# Reshaping a minibinder against a GIY-YIG domain

A glutamate on one helix of the target, a bacterial GIY-YIG domain-containing protein, sat within reach of a pair of binder arginines. Beside it, strands offered leucine side chains and an accessible backbone. The starting binder, a 70-residue helical miniprotein, met this surface with its first two helices.

Target sequence: MRCFLYILKSLKDQEYYIGIAEDVEKRLKQHNAGKTFSTRSRRPFLLIYEEEHPTREAARKREMFLKSYAGVKEKRKIVNRIKNIGL

Starting binder: QEAIWERNARQFYEVYQEAREEEGEDFDREKFRKLFRIMRRFLSGMVNPEERKEFTRYMAALREALEAEQ

Predicted structure:
Amino acid sequence: MRCFLYILKSLKDQEYYIGIAEDVEKRLKQHNAGKTFSTRSRRPFLLIYEEEHPTREAARKREMFLKSYAGVKEKRKIVNRIKNIGL
Amino acid sequence: QEAIWERNARQFYEVYQEAREEEGEDFDREKFRKLFRIMRRFLSGMVNPEERKEFTRYMAALREALEAEQ
């Protein structure tokens, strides 16, 4: 079953949130509706990036990598590229 | 295939409508207008030139729908 890695930007603190979901639209709505405890205080969020993976396990590995120290440069590269495209 | 700016705008509207219905008279319309302005500014940076006209039309219609509730 396919799964997506997604990145949100908090408009409250200008920082990013990385997660995975099979249905990104539903998950984004849950974040913005305050139904996810860990992100409730950081609302509102905008979806800035998503990438598809063939399985939930693959998406999870990508998520863990991007949240780790080893993944910092890759995360930064993604965020910077999105800024350039958005202009 | 829906553009990222469009997905965000639609989701924002849906969450706004749900919050207004749940909060009723307690709904803070002015705080929401500020959030709408911030959201629109950020999303405008995600719109390519080919999408600019559609984006402008969509945001104007959304703003009208949100403000007509008074």

All structures and effects described here are computed predictions, unverified by measurement. Every change was made in the binder, and each design was compared with the running best.

## The acidic patch

After changing arginine 7 to methionine and arginine 10 to glutamate, predicted affinity fell sharply. Arg7 had formed salt bridges with target Glu25 and Glu50, and Arg10 with Glu25. The variant could not be placed reliably, perhaps because an acid now faced an acidic patch stripped of its partners.

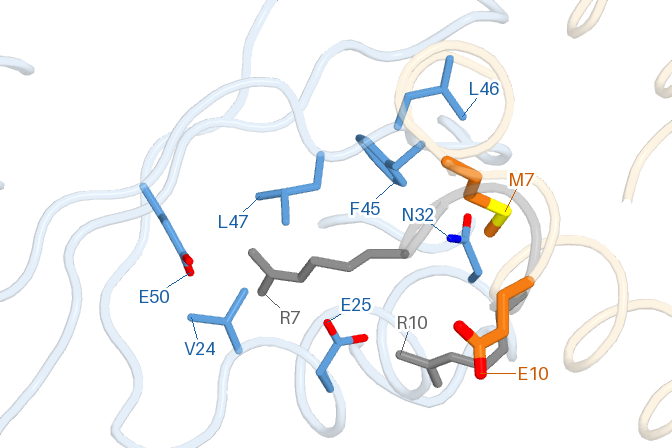
Arginine 7 to methionine and arginine 10 to glutamate, overlaid on the earlier pose near target Glu25 and Glu50, with old side chains gray, new ones orange and target residues blue. Dashes in these pictures mark polar contacts in a single prediction; the text follows the consensus of the predictions, so the two can differ.

## The second helix and its loop

The design with phenylalanine 42 to threonine and glycine 45 to proline had higher predicted affinity and became the running best. Thr42 kept contact with target Leu46 but gave up Lys9. Gly45 had only grazed the target, whereas Pro45 rested on target Lys83 and made backbone hydrogen bonds with Ile85 and Gly86, possibly by stiffening the loop. The binder shifted, bringing Phe12 against target Leu11 and Met39 against Leu11 and Leu46, while Glu18 lost its salt bridge to target Lys29.

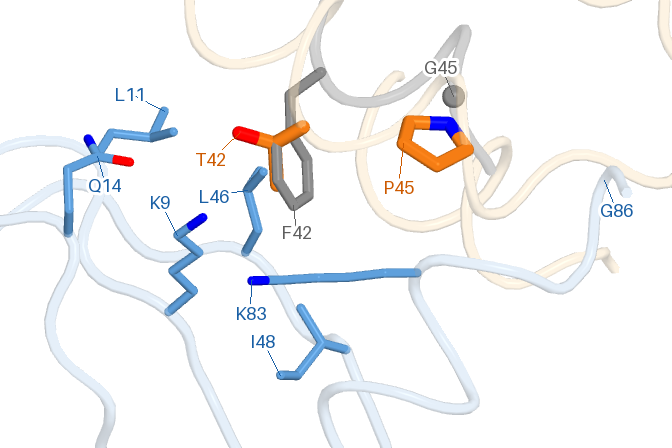
Phenylalanine 42 to threonine and glycine 45 to proline, near target Lys9, Leu46, Lys83 and Gly86.

## The face of the first helix

According to the model, changing isoleucine 4 to methionine and glutamine 11 to asparagine greatly strengthened binding, and both were carried forward. Ile4 had scarcely reached target Leu47 and Ile48; the longer, flexible Met4 lay along Leu47, Ile48, Tyr49 and Glu50. Asn11 kept Gln11's contact with target Leu28, left Lys29 and hydrogen-bonded to Asn32. Either change could have supplied the gain.

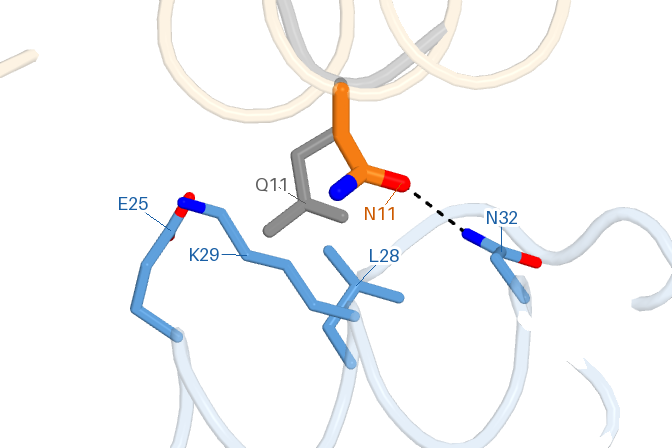
Glutamine 11 to asparagine, near target Leu28, Lys29 and Asn32.

Changing arginine 7 to methionine and leucine 35 to isoleucine was predicted to be roughly neutral, and neither was kept. Met7 traded the salt bridges for packing against target Glu25, Leu28 and Leu47, while Ile35, like Leu35, touched target Leu11 and Pro44. Nonpolar contact could apparently stand in for charge at position 7.

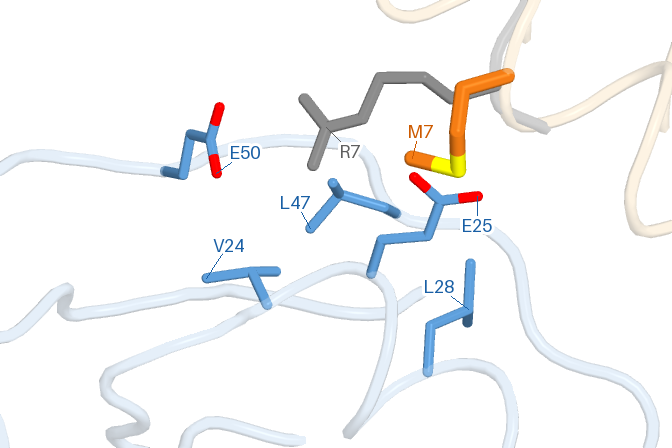
Arginine 7 to methionine, near target Glu25, Leu28, Leu47 and Glu50.

Following asparagine 11 to serine and leucine 43 to tyrosine, computed affinity dropped steeply, and no dependable pose emerged. Serine may have been too short to reach target Asn32, and tyrosine too bulky for Leu43's place against target Leu46.

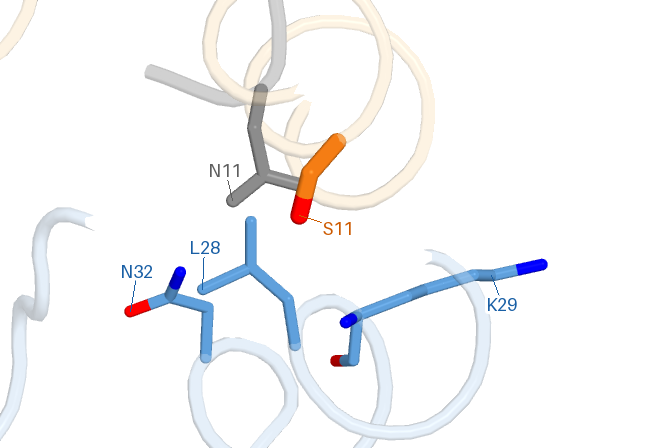
Asparagine 11 to serine, near target Leu28, Lys29 and Asn32.

The design with arginine 7 to lysine and asparagine 11 to serine had much lower predicted affinity. Lys7 kept the salt bridge to target Glu50 and lay against Leu47, but no longer paired its charge with Glu25. Ser11 still touched target Leu28 but lost the hydrogen bond to Asn32. Since methionine had been tolerated at position 7, the serine was the likelier cause.

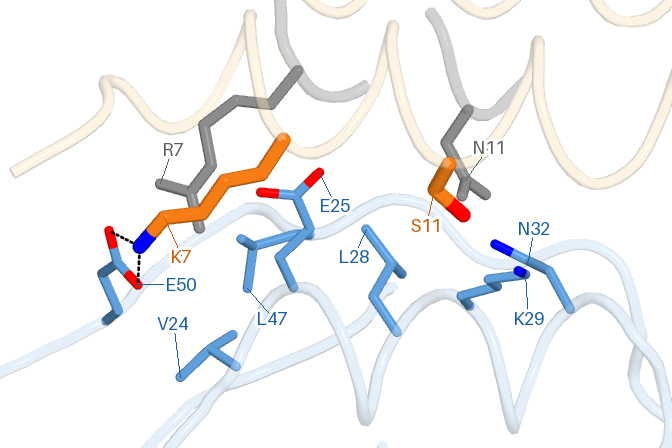
Arginine 7 to lysine and asparagine 11 to serine, near target Glu25, Leu28, Asn32 and Glu50.

In the model, changing arginine 7 to glutamate and glutamate 14 to arginine greatly weakened binding, leaving the pose uncertain. Arg7 had paired with target Glu25 and Glu50, and Glu14 with target Lys29. Each reversal probably set like charges face to face.

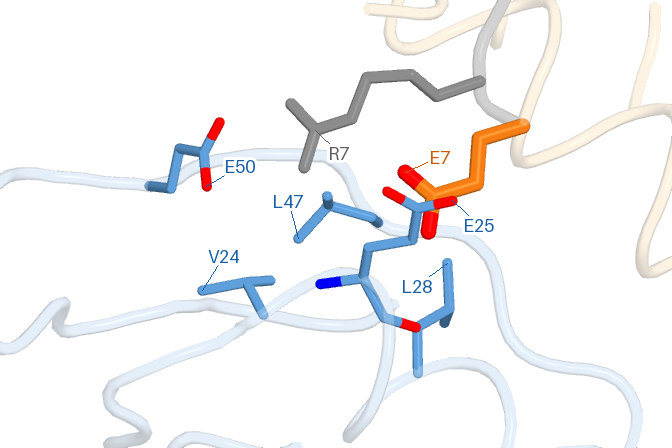
Arginine 7 to glutamate, near target Glu25 and Glu50.

Changing glutamate 2 to proline, valine 15 to asparagine and alanine 65 to leucine was predicted to be highly detrimental. Only position 15 held a steady target contact, with Asn32 both before and after. The salt bridges of binder Arg10 and Glu14 disappeared, suggesting that the first helix sat less well.

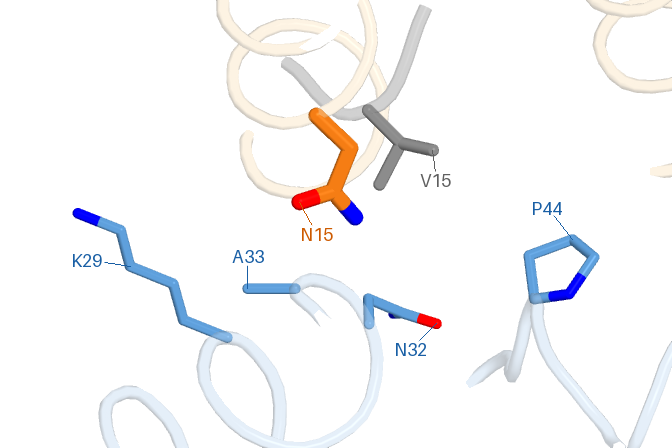
Valine 15 to asparagine, near target Lys29 and Asn32.

## The strand surface

With isoleucine 38 changed to valine and leucine 43 to phenylalanine, predicted affinity decreased greatly. Val38 stayed on target Leu11, and Phe43 added target Leu87 to its contact with Leu46. However, the binder moved: Met4 left target Tyr49, and Phe12 and Met39 left target Leu11. The larger ring may have gained local contact at the expense of overall fit.

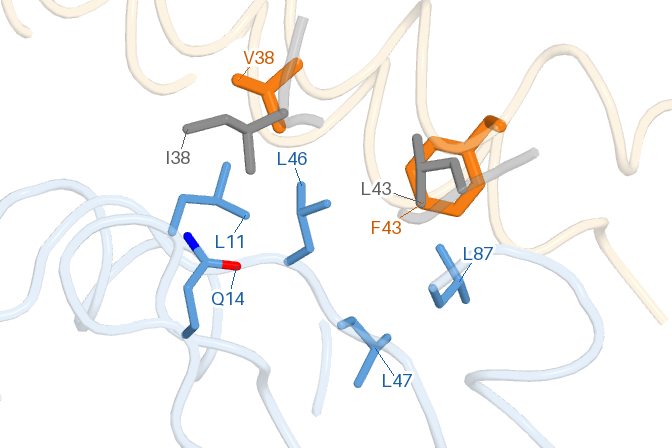
Isoleucine 38 to valine and leucine 43 to phenylalanine, near target Leu11, Leu46 and Leu87.

The design with asparagine 8 to tyrosine and proline 45 to phenylalanine had far lower computed affinity and no trustworthy pose. Asn8 had nestled against target Leu46 and Leu47, hydrogen-bonding to the Leu47 backbone, and Pro45 had rested on target Lys83. An aromatic ring could plausibly have crowded either spot.

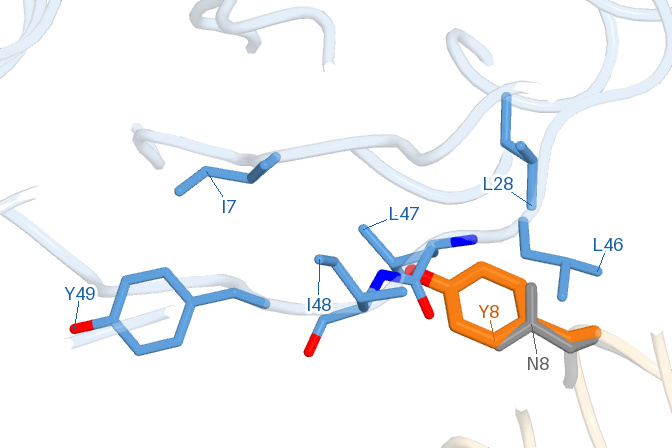
Asparagine 8 to tyrosine, overlaid on the earlier pose near target Leu46, Leu47 and Ile48.

According to the model, changing methionine 4 to glutamine and glutamate 14 to threonine sharply reduced binding, and the placement became unreliable. Glutamine offered similar length but a polar tip, probably a poorer match for the target stretch from Leu47 to Glu50. Threonine could not replace Glu14's salt bridge to target Lys29.

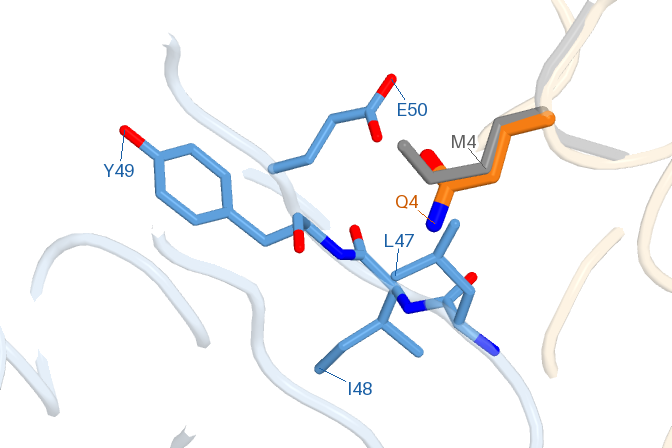
Methionine 4 to glutamine, overlaid on the earlier pose near target Leu47, Ile48, Tyr49 and Glu50.

## The rim and the surrounding scaffold

Changing glutamate 18 to alanine, isoleucine 38 to leucine and glutamate 50 to glycine was predicted to be beneficial, and this design became the running best. Binder positions 18 and 50 had no lasting target contact before or after. Leu38 only brushed target Leu11 and Gln14, where Ile38 had packed against Leu11, and binder Met39 also lost Leu11. These contacts did not explain the gain.

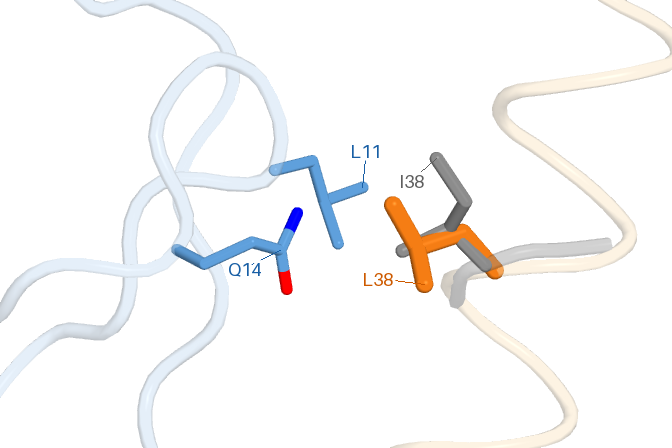
Isoleucine 38 to leucine, near target Leu11 and Gln14.

After valine 15 to asparagine, glutamate 22 to lysine and valine 47 to alanine, predicted affinity declined. Asn15 touched target Asn32 as valine had, and the other positions stayed off the interface, so the contacts gave no clear reason.

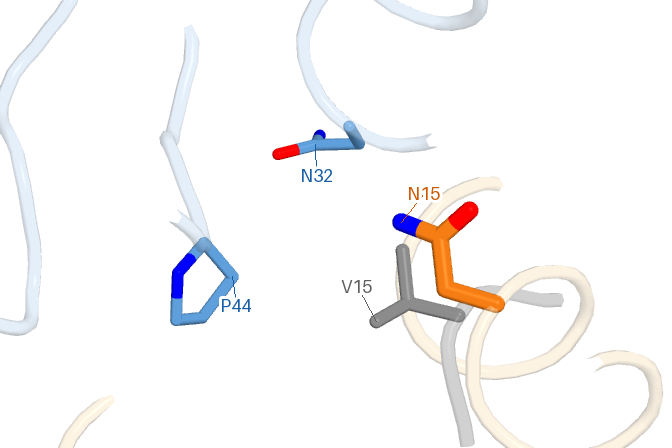
Valine 15 to asparagine, near target Asn32 and Pro44.

The design with valine 15 to asparagine, glutamate 51 to aspartate and alanine 65 to leucine had much lower modelled affinity. Asn15 only grazed target Asn32, and Met4 lost target Glu50. The changes in the third helix made no steady target contact.

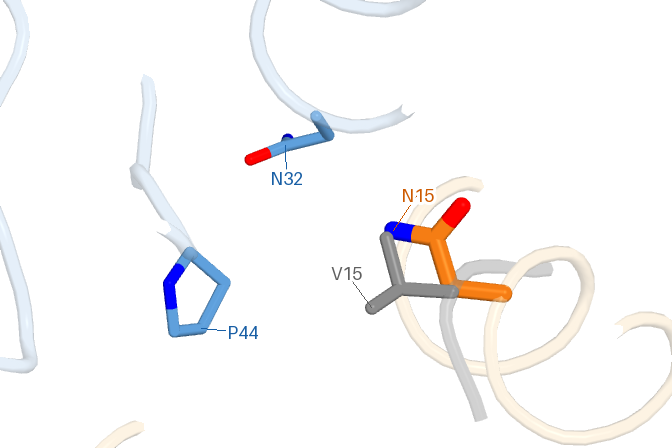
Valine 15 to asparagine, beside target Asn32 and Pro44.

In the model, changing arginine 20 to lysine and phenylalanine 32 to tryptophan left binding about the same, and neither was kept. Both were conservative changes at positions that did not engage the target.

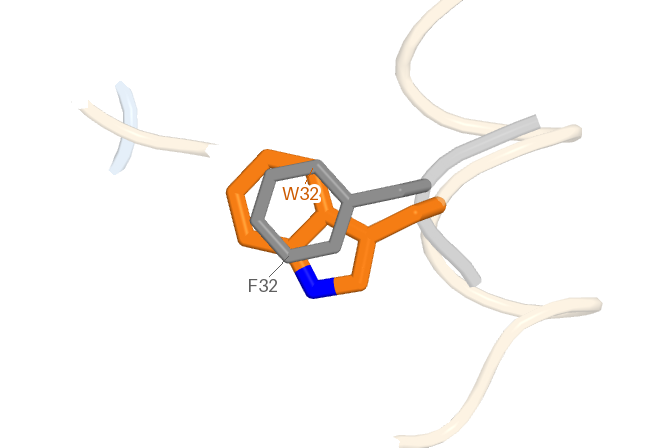
Phenylalanine 32 to tryptophan, with no target residue close enough to draw.

Changing valine 15 to asparagine and glutamate 69 to proline was predicted to be detrimental. Position 69 lay off the interface, while Asn15 again made only glancing contact with target Asn32. Valine's compact nonpolar side chain may have sat there more snugly.

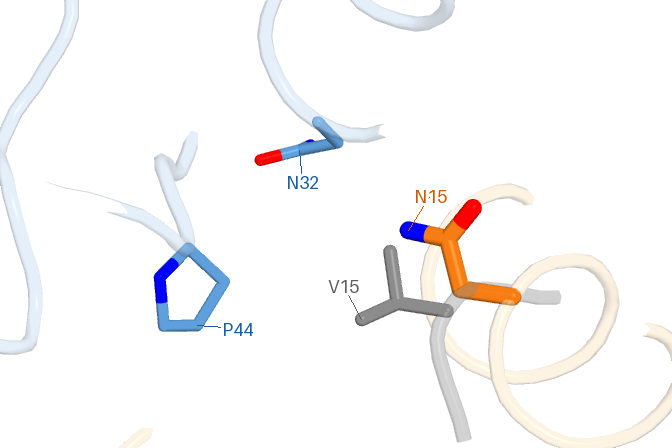
Valine 15 to asparagine, with target Asn32 and Pro44.

Following valine 15 to asparagine and arginine 37 to proline, computed affinity decreased. Asn15 retained target Asn32, but binder Met46 lost target Ile82. Position 37 made no steady target contact, though proline could have distorted the second helix.

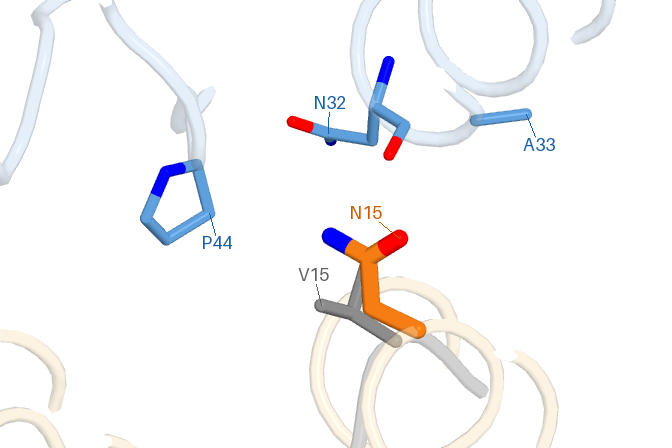
Valine 15 to asparagine, near target Asn32, Ala33 and Pro44.

The design with glutamine 17 to glutamate, glutamate 23 to glycine and leucine 66 to isoleucine had similar predicted affinity and was not adopted. None of these positions engaged the target before or after.

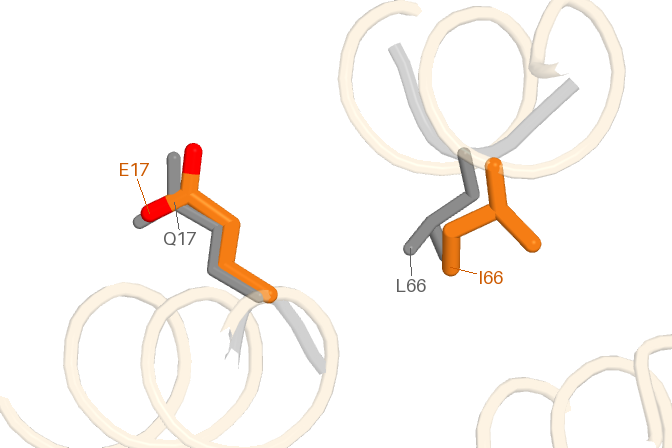
Glutamine 17 to glutamate and leucine 66 to isoleucine, with no target residue close enough to draw.

According to the model, changing valine 15 to asparagine, glutamate 21 to alanine and alanine 65 to leucine weakened binding. Positions 21 and 65 stayed off the interface. Asn15 drew back from target Asn32, Met4 lost target Glu50, and Leu35 lost target Leu11. Every design with Asn15 had fared worse, which implicated it, although it was never tested alone.

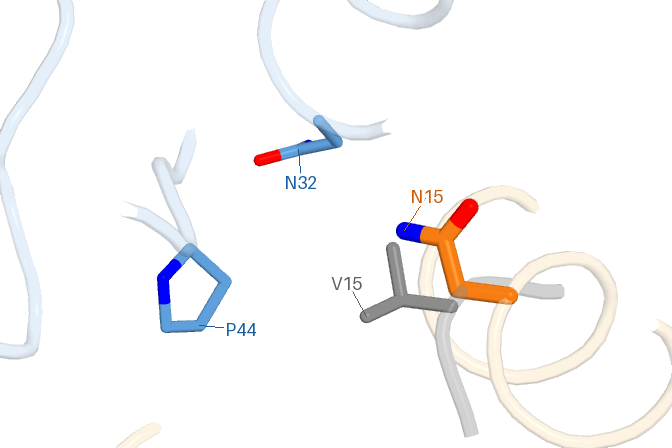
Valine 15 to asparagine, next to target Asn32 and Pro44.

## The whole interface

The best design overall carried Met4, Asn11, Ala18, Leu38, Thr42, Pro45 and Gly50. It was predicted to bind far better than the starting binder, with a confidently modelled interface.

Final binder: QEAMWERNARNFYEVYQAAREEEGEDFDREKFRKLFRLMRRTLSPMVNPGERKEFTRYMAALREALEAEQ

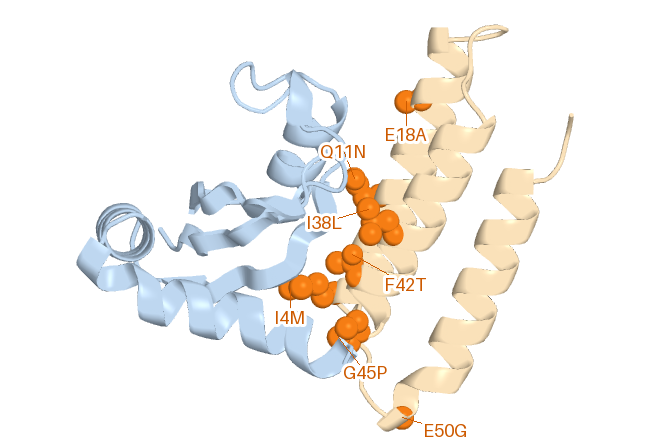
The final complex, with the target pale blue, the binder pale orange and side chains that differ from the start as orange spheres.

On the first helix, the predictions favored a long nonpolar Met4 along target residues 47 to 50, and short amides at 8 and 11, hydrogen-bonded to the target's Leu47 backbone and Asn32. They favored complementary charges, with Arg7 and Arg10 facing the target's acidic patch and Glu14 facing target Lys29, although methionine was tolerated at 7. A compact Val15 suited target Asn32.

Beyond that helix, they favored moderately sized, mostly nonpolar side chains: Leu35 on target Leu11 and Pro44; Met39, Thr42 and Leu43 around target Leu46; and Met46 on target Ile48 and Ile82, following a proline at 45.

Judged from changes made in combination, the features to avoid were reversed charges at binder positions 7, 10 and 14, aromatic rings at 8, 43 and 45, glutamine at 4, serine at 11 and asparagine at 15.